The target is the bacterial large ribosomal subunit protein uL18.

Target sequence: MPATSSRQLRHRRLRKKVSGTAERPRLAIHFSGHHITAQVIDDHTGLTLASVHTTEEQFRKEKESRPNVVTSIKVGKLIAERGLAKKIKKIVFDRGGFNYHGKVKALADAARAAGFEF

Starting binder sequence: SDEQLRTLKDFASELYEAIDDDRAARRVARRTLAWLRRNGISVRDAIRVFMEALAPANPEAAERIRRLVLELQ

All structures and binding effects here are model predictions, so experiments could tell a different story.

## Variant 1: Y16F, E17D, A57Q

With the binder replacements Y16F, E17D and A57Q, predicted affinity falls below that of the starting design, our current lead. In the lead, Y16 rests against target V69 and A106, and E17 also leans on V69. Both belong to the binder's first helix, while A57, in its third, meets target I73 and A110. The variant cannot be placed reliably on the target. It removes a hydroxyl, shortens an acid and puts a larger polar group beside nonpolar residues, and we cannot separate these effects.

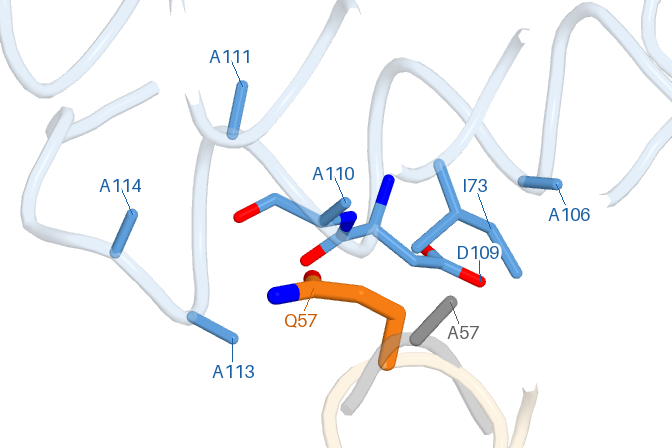
Binder A57Q near target I73, A106 and A110, overlaid on the earlier design's pose, with the old side chain gray, the new one orange and target residues blue. Dashes in these pictures mark polar contacts in a single prediction; the text follows the consensus of the predictions, so the two can differ.

## Variant 2: E17G

The binder replacement E17G ranks lower than the current lead. Glutamate is charged at its tip, but its stem is hydrocarbon and can cover a nonpolar neighbor such as target V69. Glycine offers no such surface and also tends to destabilize helices. Either could explain why the model no longer settles on a binding arrangement.

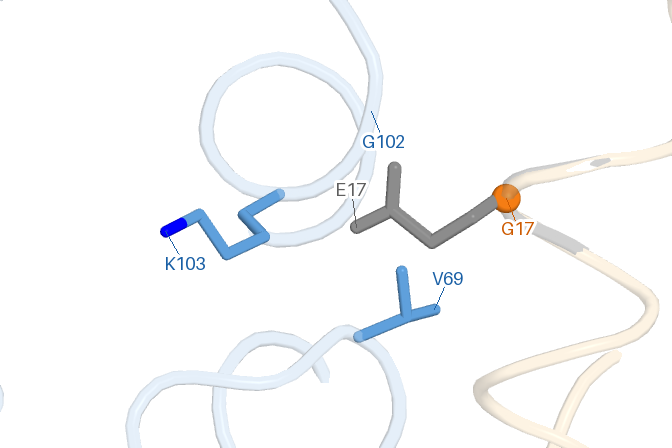
Binder E17G beside target V69, G102 and K103, overlaid on the earlier design's pose.

## Variant 3: L54E

Predicted affinity decreases with L54E, in the binder's third helix. L54 only grazes target V69, V70 and I73, but all are nonpolar, and a carboxylate there would probably lose water without gaining a partner. The variant's position on the target is uncertain.

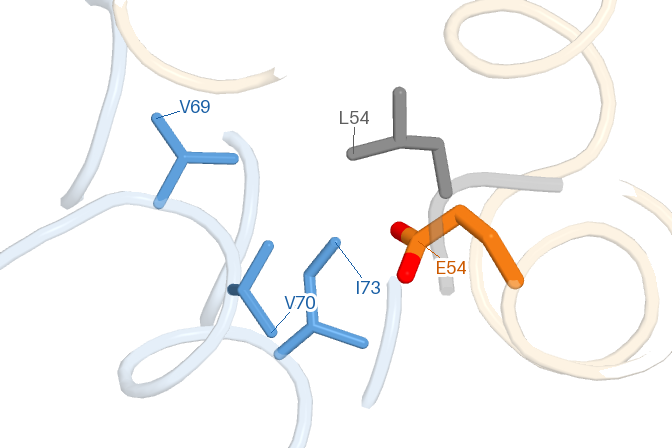
Binder L54E near target V69, V70 and I73, overlaid on the earlier design's pose.

## Variant 4: L54R

Trying the opposite charge, L54R, also scores below the current lead. Leucine's light contact with target V69, V70 and I73 again gives way to an unresolved complex. Since both charges are disfavored, this position probably needs nonpolar character, whether for the interface or for the binder's own core.

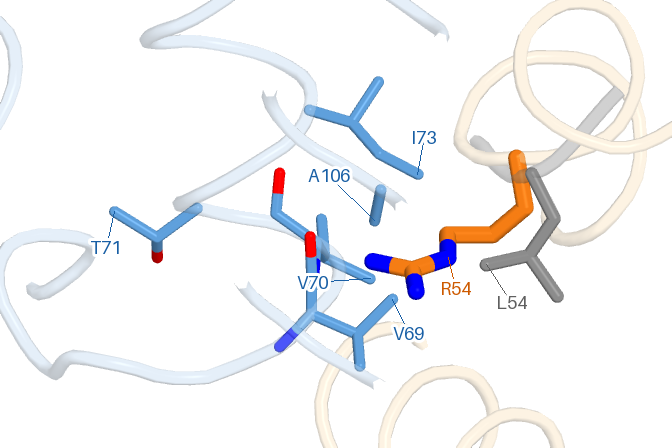
Binder L54R near target V69, V70 and I73, overlaid on the earlier design's pose.

## Variant 5: E17Y

E17Y in the binder lowers predicted affinity. An aromatic ring could in principle cover more of target V69 than glutamate does, yet no dependable binding geometry emerges. Extra surface is evidently not enough, and the ring may fit this spot poorly.

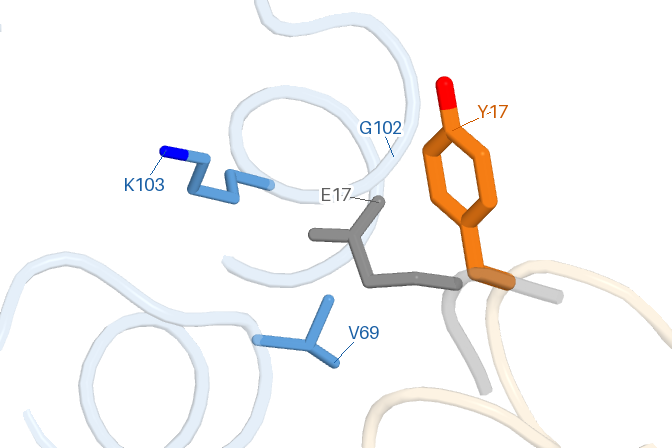
Binder E17Y with target V69, G102 and K103.

## Variant 6: E17V

The binder carrying E17V ranks lower than the current lead. Valine might seem a natural partner for target V69, but the model cannot dock this variant with any certainty. Glycine, tyrosine and valine all lack glutamate's combination of a flexible stem and an acidic tip, which suggests that its reach, its charge or its suitability for a helix matters here.

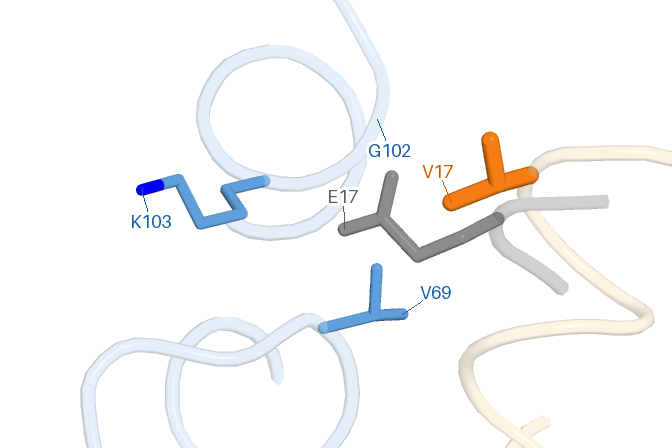
Binder E17V with target V69, G102 and K103.

## Variant 7: K9N

With K9N, in the binder's first helix, predicted affinity rises. K9 lies against target V70 and forms a salt bridge with target E64, but it also sits near the positive target K74. N9 keeps the V70 contact and gives up both charge interactions. Elsewhere, the backbone of binder R6 gains a hydrogen bond to target R66. Relief from repulsion, perhaps helped by that bond, seems to outweigh the lost bridge. K9N is carried forward in the current lead.

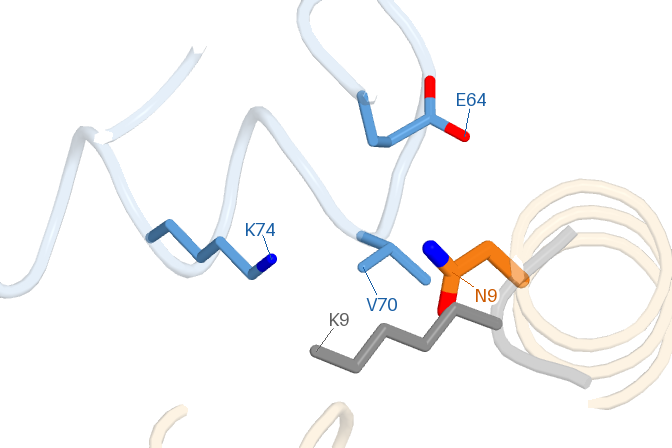
Binder K9N among target E64, V70 and K74.

## Variant 8: D10K

Reversing the neighboring binder charge with D10K scores above the current lead. D10 pairs with target R66 but lies close to the negative target E64, whereas K10 merely brushes target N68. Binder S13 now also nestles against N68, while the salt bridge from binder D2 to target K63 and the R6 backbone bond to target R66 disappear.

As at position 9, a residue caught between attraction and repulsion has been replaced. The benefit may come from removing that conflict or from better seating of S13. The current lead now contains K9N and D10K.

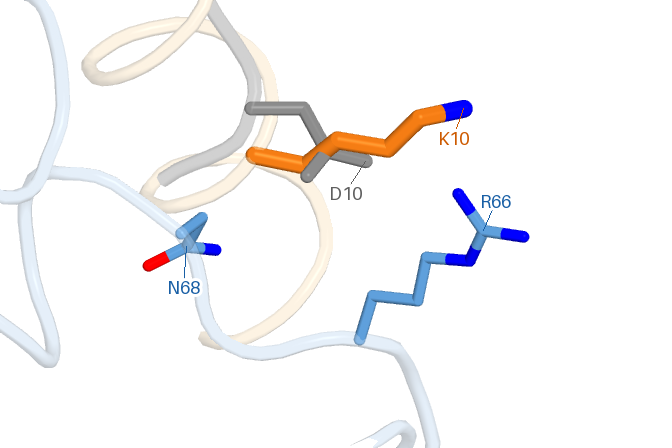
Binder D10K near target R66 and N68.

## Variant 9: D2V, L5Y, S13K

Together, the binder replacements D2V, L5Y and S13K make predicted affinity fall sharply. In the current lead, D2 forms a salt bridge with target K61, and L5 has no lasting contact. S13 sits against target N68 and V69, hydrogen bonding to N68 and to the backbone of target V69 and V70. The variant has no reliable placement. A long lysine is unlikely to reproduce serine's close bonds, but valine also forfeits the bridge, so the cause remains open.

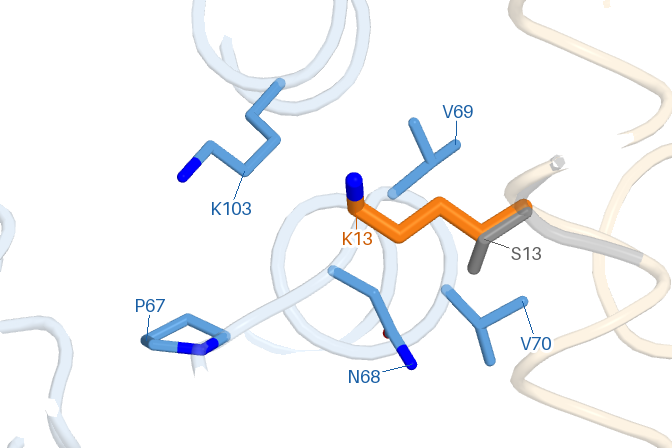
Binder S13K near target N68, V69 and V70, overlaid on the earlier design's pose.

## Variant 10: R6N

R6N, in the binder's first helix, ranks lower than the current lead. R6 skims target K61 and E64, while N6 makes no consistent contact. The shorter side chain may lose a weak interaction, though such faint contacts explain little.

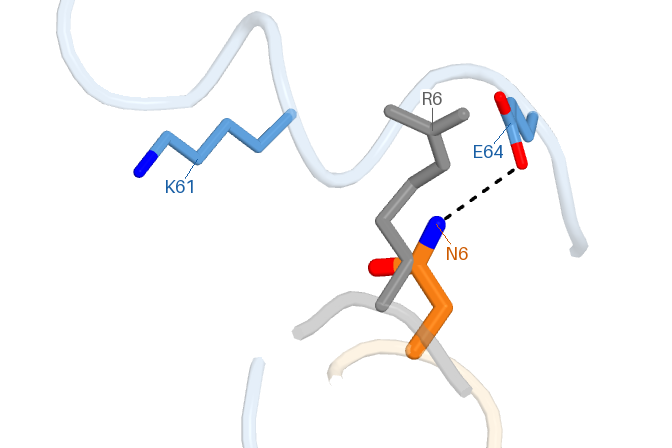
Binder R6N near target K61 and E64.

## Variant 11: L5I, E17K, A53L

Predicted affinity decreases greatly when the binder takes L5I, E17K and A53L. L5 has no persistent target partner in the lead, but E17 lies on target V69 and A53, in the third helix, on target V70. How the variant would bind is unclear. Charge reversal at 17 and added bulk at 53 are both plausible causes, and neither is isolated.

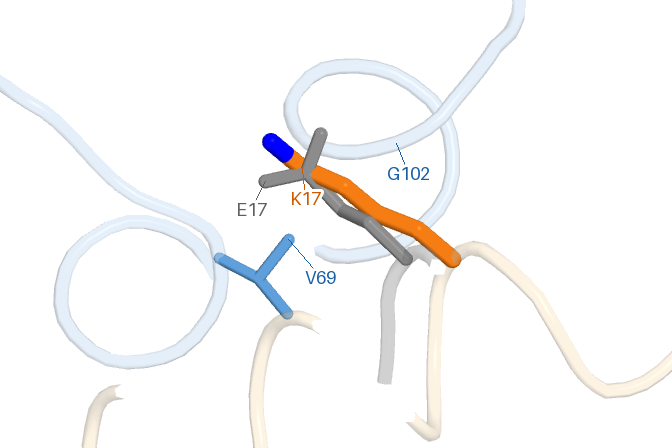
Binder E17K with target V69 and G102.

## Variant 12: P56I

P56I, in the binder's third helix, scores far below the current lead. P56 lightly touches target I73, A110 and A113, and I56 makes firmer contact with I73. Binder Y16 even gains a hydrogen bond to target D109. However, binder S13 loses its bond to the backbone of target V69. Replacing the rigid proline may shift the binder enough to disturb S13, although the contacts alone do not account for so large a drop.

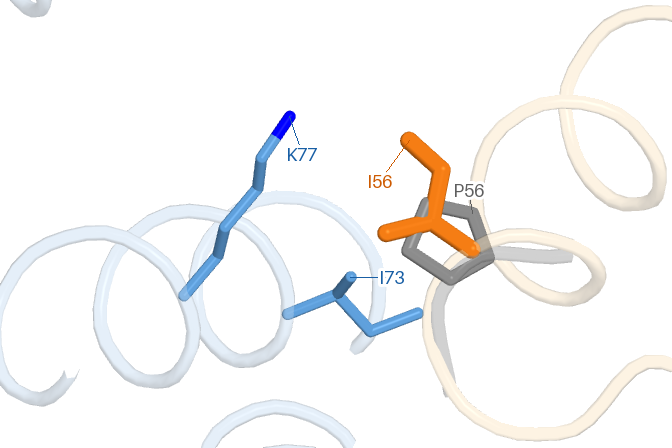
Binder P56I beside target I73 and K77.

## Variant 13: D2Q, Y16I, A53W

The combination of D2Q, Y16I and A53W leaves the binder ranking much lower, with no trustworthy model of the complex. Glutamine cannot keep the salt bridge from D2 to target K61. Isoleucine lacks the ring with which Y16 covers target V69 and A106, and tryptophan needs far more room than A53 occupies against target V70. Any of these could contribute.

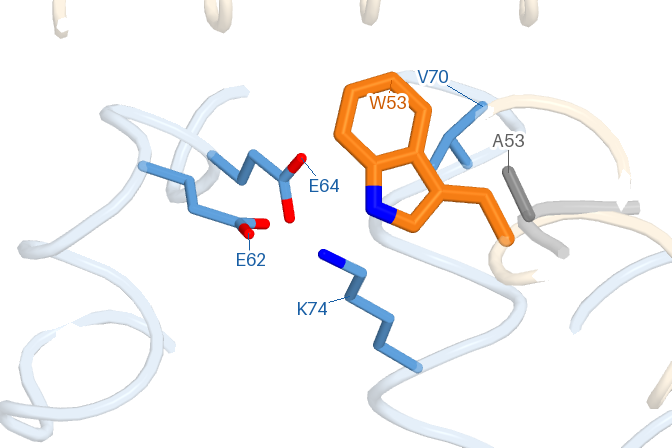
Binder A53W near target E64, V70 and K74.

## Variant 14: Y16D, P56D, A57V

Y16D, P56D and A57V in the binder bring a steep fall in predicted affinity. In the lead, these positions face a nonpolar stretch of the target: Y16 meets V69 and A106, P56 skirts I73, A110 and A113, and A57 fits against I73 and A110. The variant finds no well-defined placement. Aspartates probably suit this surface poorly, and valine may crowd it, but their shares are unknown.

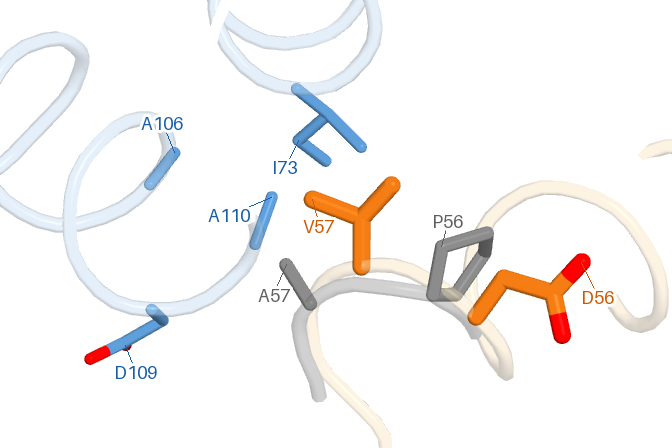
Binder A57V and P56D near target I73, D109 and A110, overlaid on the earlier design's pose.

## Variant 15: S13H

With S13H as the binder's only replacement, predicted affinity decreases sharply. S13 bonds to target N68 and the backbone of target V69 and V70, whereas the histidine variant cannot be positioned with confidence. Histidine can form hydrogen bonds, but its ring probably cannot approach the backbone as a small hydroxyl does. The earlier variant containing S13K is consistent with this limit on size.

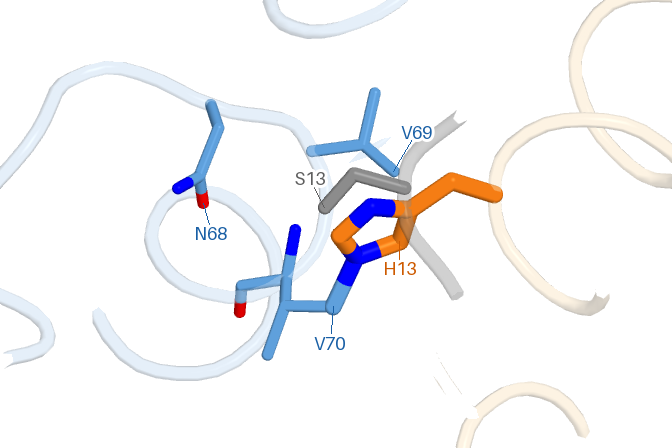
Binder S13H with target N68, V69 and V70.

## Variant 16: A53N

The binder replacement A53N scores far below the current lead. Alanine's methyl group rests directly on target V70, and with asparagine the binding arrangement becomes uncertain. The variants containing leucine or tryptophan here also ranked much lower, so lack of space is a reasonable inference, with polarity a possible extra cost for asparagine.

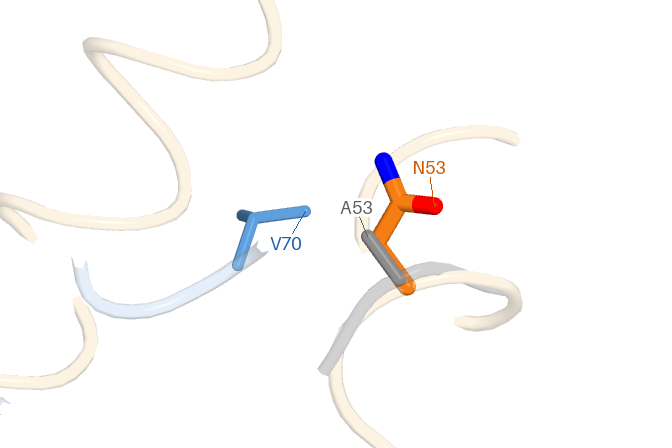
Binder A53N beside target V70.

## Variant 17: R6N, N58S, A61K

Predicted affinity increases when the binder combines R6N, N58S and A61K. Where R6 only skims the target, N6 now hydrogen bonds to the backbone of target K61. Binder position 58, in a loop, has no regular target contact before or after. Binder A61, in the fourth helix, has none either, and its lysine replacement lies near the like charge of target K105. Binder P56 also settles more firmly against target I73.

R6N alone ranked lower on this same lead, so its effect appears to depend on its companions. They may adjust the binder's shape or placement, but no single replacement can take the credit. All three are kept.

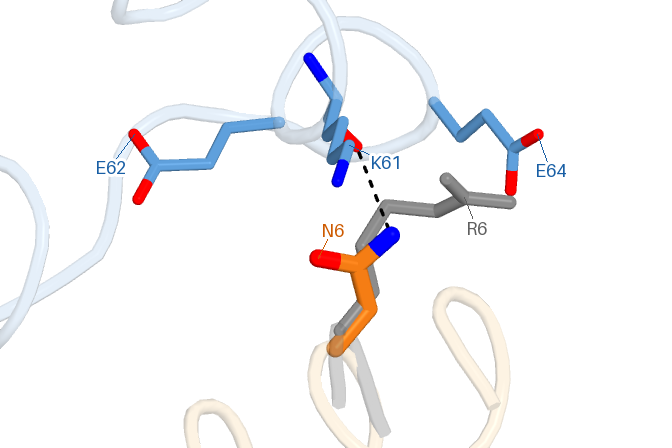
Binder R6N near target K61, E62 and E64.

## The final design

Variant 17 is the best design overall. It carries R6N, K9N, D10K, N58S and A61K, ranks far higher than the starting binder, and has a confidently modelled interface.

Final binder sequence: SDEQLNTLNKFASELYEAIDDDRAARRVARRTLAWLRRNGISVRDAIRVFMEALAPASPEKAERIRRLVLELQ

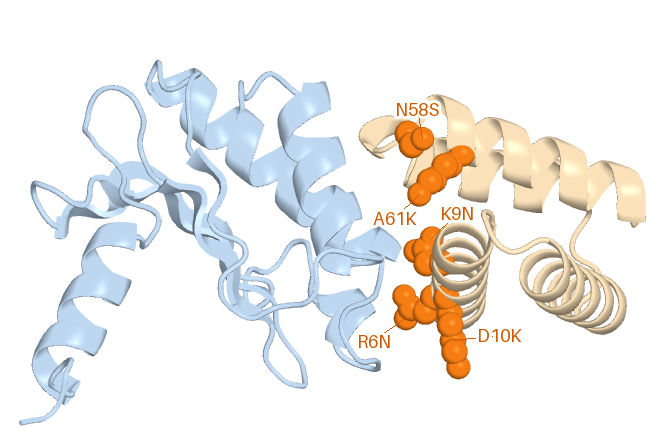
The final complex, with the target pale blue, the binder pale orange and side chains that differ from the start as orange spheres.

The predictions favor a close fit to the target's nonpolar V69, V70, I73 and A110, anchored by hydrogen bonds. On the binder's first helix, that means a small serine at 13 bonding to target N68 and the nearby backbone, and glutamate at 17 against target V69 and G102. Y16 also covers V69, though it was never replaced alone. On the third helix, they favor a tiny alanine at 53, nonpolar leucine at 54 and proline at 56. A57 fits against target I73 and A110, but it too was changed only in combinations.

Toward the binder's N-terminus, the predictions prefer neutral asparagine at 9 and lysine over aspartate at 10. D2 pairs with target K61, and N6 bonds to that residue's backbone, but N6 is favored only alongside S58 and K61 in the binder. They disfavor bulk at 13 and 53, charge at 54, and swapping E17 or P56 for a more hydrophobic residue. At 9 and 10, they also disfavor keeping a salt bridge that brings a like charge along as its neighbor.